# Minibinder designs against a Tremella mesenterica cupin

The target was a cupin type-2 domain-containing protein from the fungus Tremella mesenterica, possibly a single domain of it.

Target sequence: MSHTIRRVVLGHNPDGSQTFSDESLQAVKQQGGWHTGQAFHLPEYNPDPLKLFKERDLPPPGLYGAPAQVLWIDFPPNTPSPEHFTPTLDLIIITIGSLQLKLHDGREILLNAGDLFVQVAAVHQWINPTDQMARFVGICLPTQEIKVDGKNLDQPPFNFTKFLFVPP

The site combined strand residues (including Q30, W34, T36, L71, I73 and F136), loops around Q31, L63, H84 and F158, and helical F160 and T161. The binder was a helical miniprotein of 69 residues.

Starting sequence: SEAKAELEAIFNQLRGQFPDNPDIQKFLSQFNLDRMSDEKLRELSALFKPYAEAGDEELVNGLIIIFKL

All structures and binding outcomes here were predictions, with no experiment behind them. Each design was made from, and compared with, the best one so far, called the baseline. Replacements always refer to the binder.

## M36L/L69T

M36, in a loop, had no lasting target contact. The C-terminal L69 lay against target L71, I73, D90 and F136, and its backbone hydrogen-bonded to H124 and W126. The design scored about level with the baseline. L36 grazed target T161, while T69 kept the backbone bonds and the F136 contact. Those bonds may have mattered more than side-chain size, though new contacts from binder L44 and F67 to target L164 could have compensated.

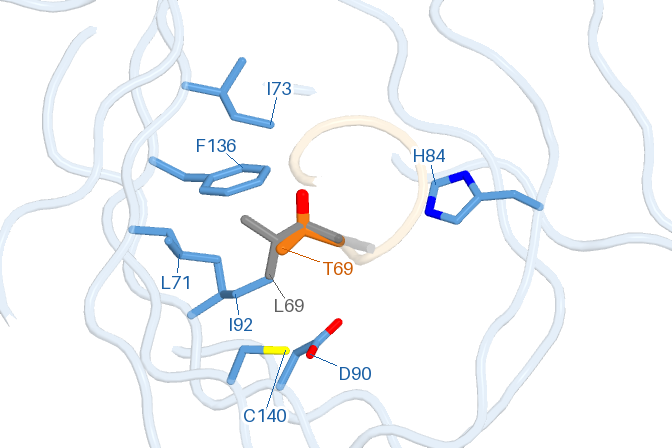
L69T near target L71, I73 and F136, with the old side chain gray, the new one orange and target residues blue. Dashes in these pictures mark polar contacts in a single prediction; only those that persist from model to model count as bonds in the text.

## L59A/I65R

In helix 4, L59 touched target Q31, and I65 nestled among target T36, Q38, L63, L71 and I73. The calculation strongly disfavored the pair. No reliable pose emerged, so new contacts could not be assigned. A long, charged arginine probably suited this largely nonpolar pocket poorly, but L59A may have contributed.

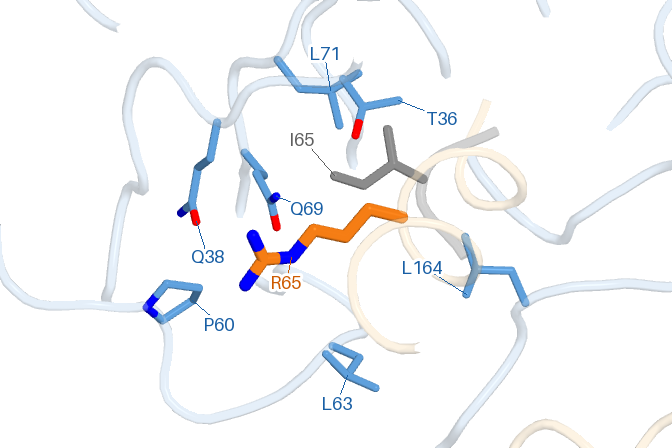
I65R with target T36, Q38, L63 and L71.

## I65L

The isoleucine in that same pocket became its isomer, leucine. This was predicted to destabilize the complex. L65 still reached target T36, Q38 and L71 but lost L63 and I73, suggesting that the pocket selected for isoleucine's shape as well as its hydrophobicity.

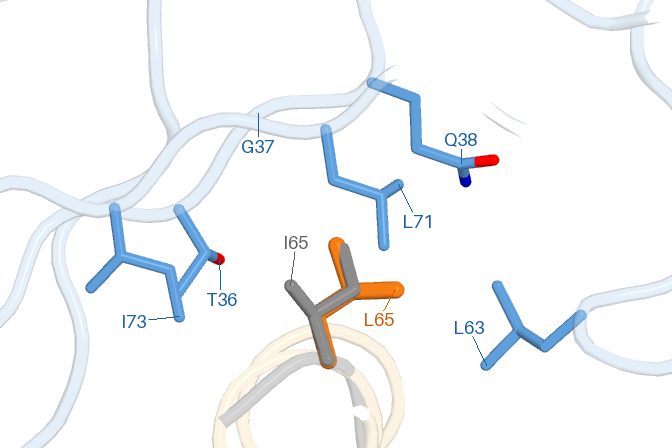
I65L among target T36, Q38, L63, L71 and I73.

## S29D

S29, in helix 2, made no persistent contact with the target. The calculation was indifferent to the replacement. D29 made none either, so its charge probably had little to act on.

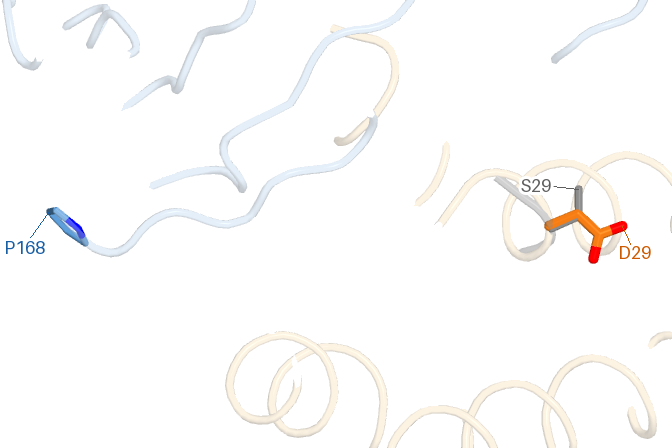
S29D with target P168.

## L44Y/K68M

L44, in helix 3, had no regular target partner, while K68, in helix 4, hydrogen-bonded to the backbone of target L63. The pair scored above the baseline and was carried forward. Y44 hydrogen-bonded to the backbone of target E83, the M68 backbone bonded to target T86, and binder R35 gained contact with target N159. Tyrosine offered reach and a hydroxyl, and methionine removed a charge near nonpolar residues, but their contributions could not be separated.

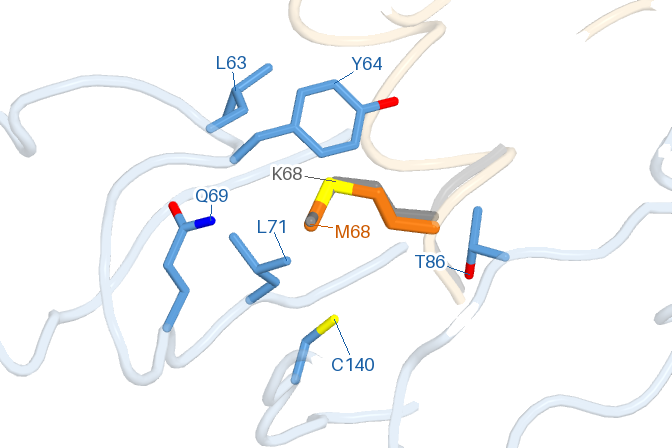
K68M near target L63, Y64, L71 and T86.

## P50D

P50, in helix 3, rested on target Q31. The predicted stability hardly changed. D50 kept that contact, which apparently did not require proline. New interactions elsewhere, including a salt bridge from binder K40 to target E83, brought no net gain.

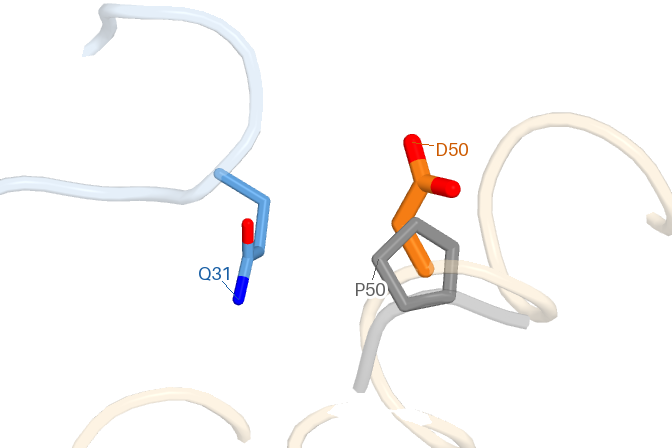
P50D beside target Q31.

## Y44A/Y51M

Y44 bonded to the target E83 backbone. Y51, also in helix 3, leaned on target Q31 and hydrogen-bonded to its backbone and to Q30. The design scored below the baseline. A44 lost contact, M51 only touched Q31, and binder R35 and L47 let go of target N159 and W34, respectively. Losing the tyrosines' hydrogen bonds was a plausible cause, though neither replacement was tested alone.

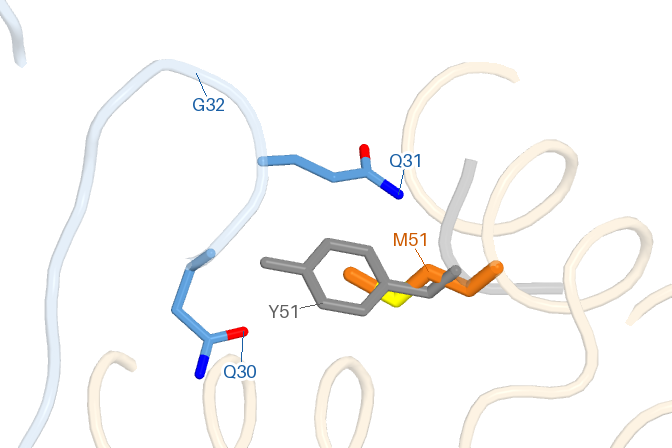
Y51M near target Q30, Q31 and G32.

## Q30K/I65R

Binder Q30, in helix 2, touched target F163, and I65 filled its pocket by target L71 and I73. The pair was predicted to destabilize the complex greatly. K30 lay against target Y64, while R65 retained only L63 and L71. Both designs containing I65R fared very poorly, which pointed to a badly accommodated arginine without isolating it.

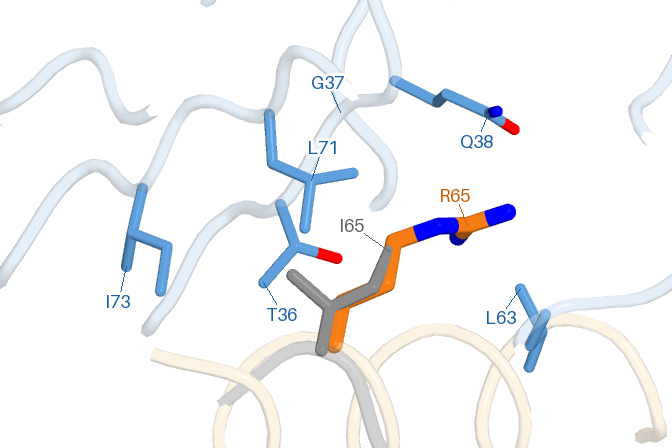
I65R among target T36, Q38, L63, L71 and I73.

## N61Y

N61, in helix 4, touched target L63. The design came out roughly even with the baseline. Y61 met the same residue, and binder Q30 picked up target F160. The larger ring apparently found little extra to grip.

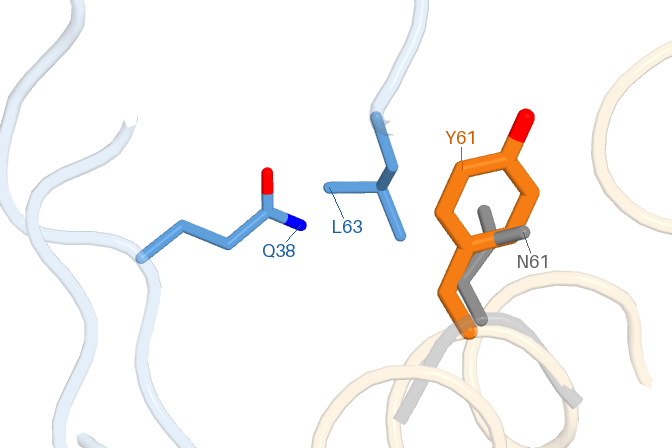
N61Y near target Q38 and L63.

## L59E

In the baseline, L59 only brushed target V28, K29, Q30 and Q31. The calculation favored the replacement, and this design became the baseline. E59 lay against target Q31 and hydrogen-bonded to it, so a carboxylate probably suited this polar edge better than leucine. Farther away, binder Q30 and F31 gained contact with target F158, and binder N32 formed a backbone-to-backbone hydrogen bond with it.

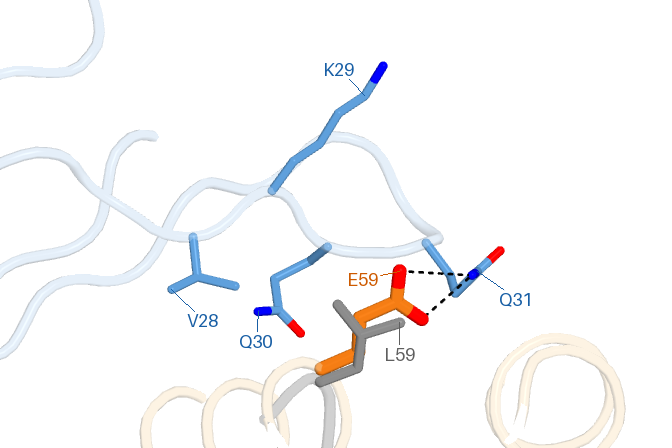
L59E beside target V28, K29, Q30 and Q31.

## K40D

K40, in helix 3, had no sustained target contact. Reversing its charge left the predicted stability about the same. D40 formed a salt bridge with target K162, but binder Q30 and N32 lost target F158, and Y44 lost target P157. The gain and losses may have cancelled.

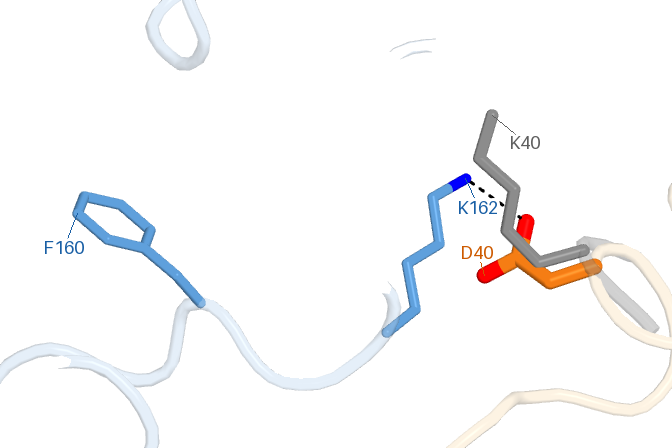
K40D near target F160 and K162.

## E43S

E43, in helix 3, did not consistently touch the target. Serine was disfavored by the calculation. S43 made no contact either, so local interactions did not explain the result. Binder Q30 and F31 lost target F158, and D23 lost its bond to the target Y64 backbone, although F67 gained a backbone bond to target H84. Serine's weaker helix propensity may have acted indirectly.

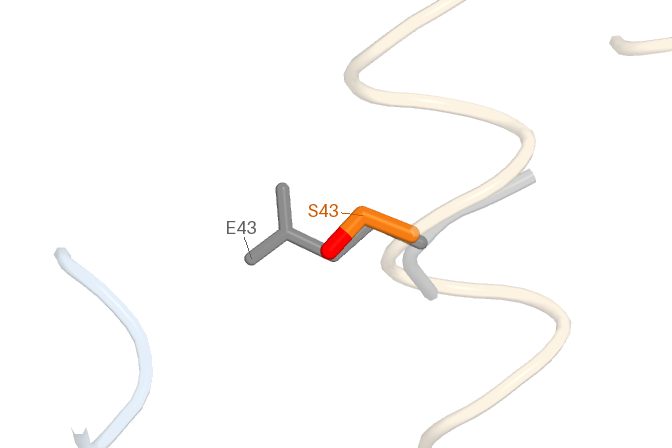
E43S, with no target residue close enough to draw.

## K40D/E58A

K40 lacked a partner, and E58, in helix 4, skimmed target V28 and Q30. The pair was neither favored nor disfavored. D40 again paired with target K162, and A58 settled on target V28, a reasonable neighbor for a methyl group. Binder residues 30–32 lost target F158, perhaps offsetting these gains.

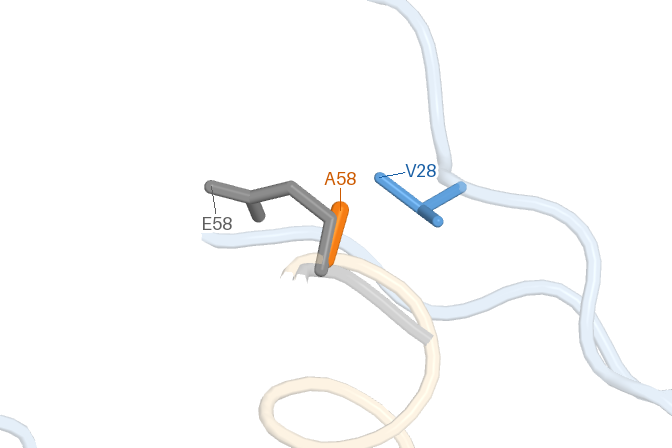
E58A beside target V28.

## A46E

A46, in helix 3, had no stable contact with the target. The design scored close to the baseline. E46 also stayed clear, probably facing solvent. Binder F31 and N32 lost target F158, and L69 lost target C140, at no evident cost.

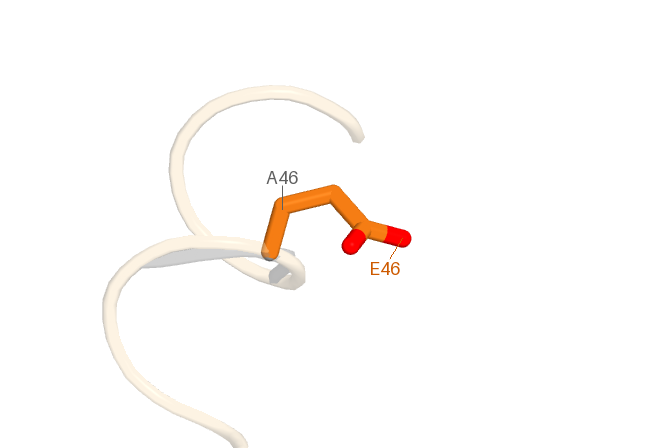
A46E, with no target residue within drawing range.

## K40D/N61Q

K40 was unengaged, and N61 touched target L63. The calculation showed no clear preference. D40 bridged to target K162, and Q61 kept the L63 contact. Helix 4 gained backbone bonds to target Q30 and T36, while binder residues 30–32 lost target F158, suggesting another even exchange.

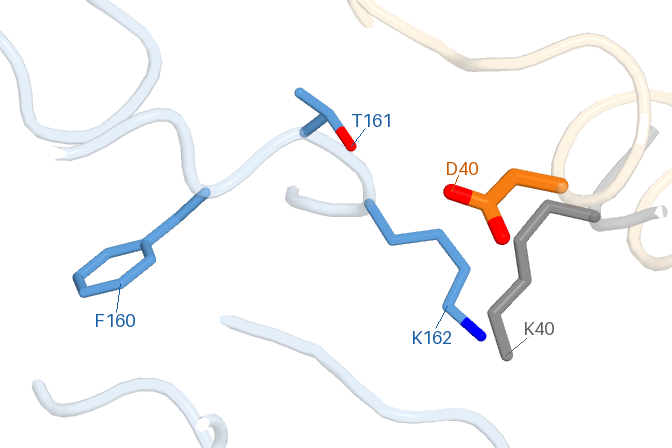
K40D near target F160, T161 and K162.

## K40E/L69M

K40 had no partner. L69 contacted target L71, I73, D90, F136 and C140, with backbone bonds to H84, H124 and W126. The complex was predicted to be about as stable as before. E40 only grazed target F160 and K162. M69 preserved leucine's interactions and also reached target I92 and G138, so the pocket seemed to have spare room without clearly rewarding its use.

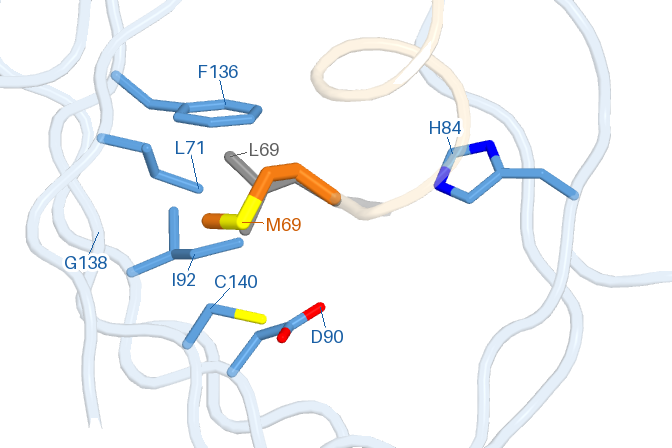
L69M among target L71, D90, I92, F136 and C140.

## F31T

Binder F31, in the loop after helix 2, lay against target P157 and F158. The design scored far below the baseline. T31 made no lasting contact, binder N32 lost its backbone bond to target F158, and Y44 lost target P157. Threonine probably could not replace the ring's broad nonpolar surface. Other designs had lost the F158 contact without penalty, so F31 may also have supported the binder's own fold.

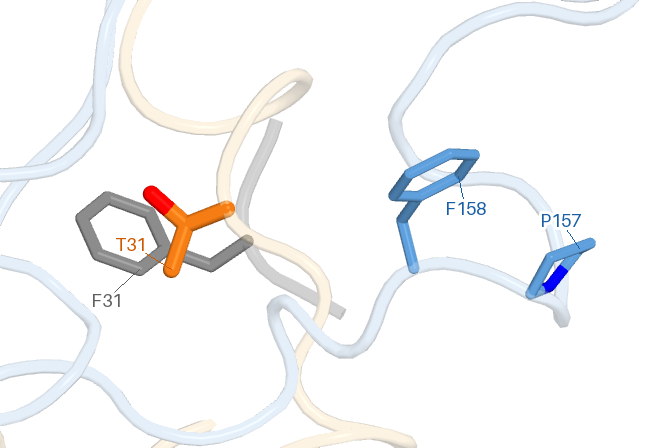
F31T near target P157 and F158.

## What the predictions favored

The best design carried L44Y/L59E/K68M. It scored far above the starting design and had a confidently predicted interface.

Final sequence: SEAKAELEAIFNQLRGQFPDNPDIQKFLSQFNLDRMSDEKLREYSALFKPYAEAGDEEEVNGLIIIFML

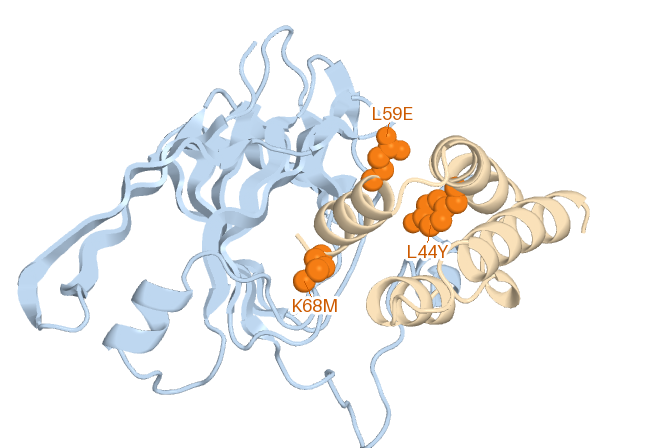
The final complex, with the target pale blue, the binder pale orange and side chains that differ from the start as orange spheres.

The predictions favored a binder that placed its hydrophobic C-terminal segment against the target's strands. Isoleucine at 65 suited the pocket by target L63, L71 and I73, flanked by binder I64, I66 and F67. Residue 69 supplied backbone bonds to target H124 and W126, and threonine or methionine appeared tolerable there in paired replacements.

Around this core, the calculation favored aromatic F31 by target P157 and F158, and hydrogen-bonding E59 by target Q31. Y44 with M68 was favored as a pair, as was keeping Y44 with Y51, whose side chains bonded near target E83 and Q31, respectively. Replacements at binder 29, 40, 46, 50 and 61 made little difference, even with a new salt bridge.

The replacements to avoid, on these predictions, were leucine and probably arginine at 65, threonine at 31, removal of both helix 3 tyrosines, and serine at 43, even though that position lay clear of the target.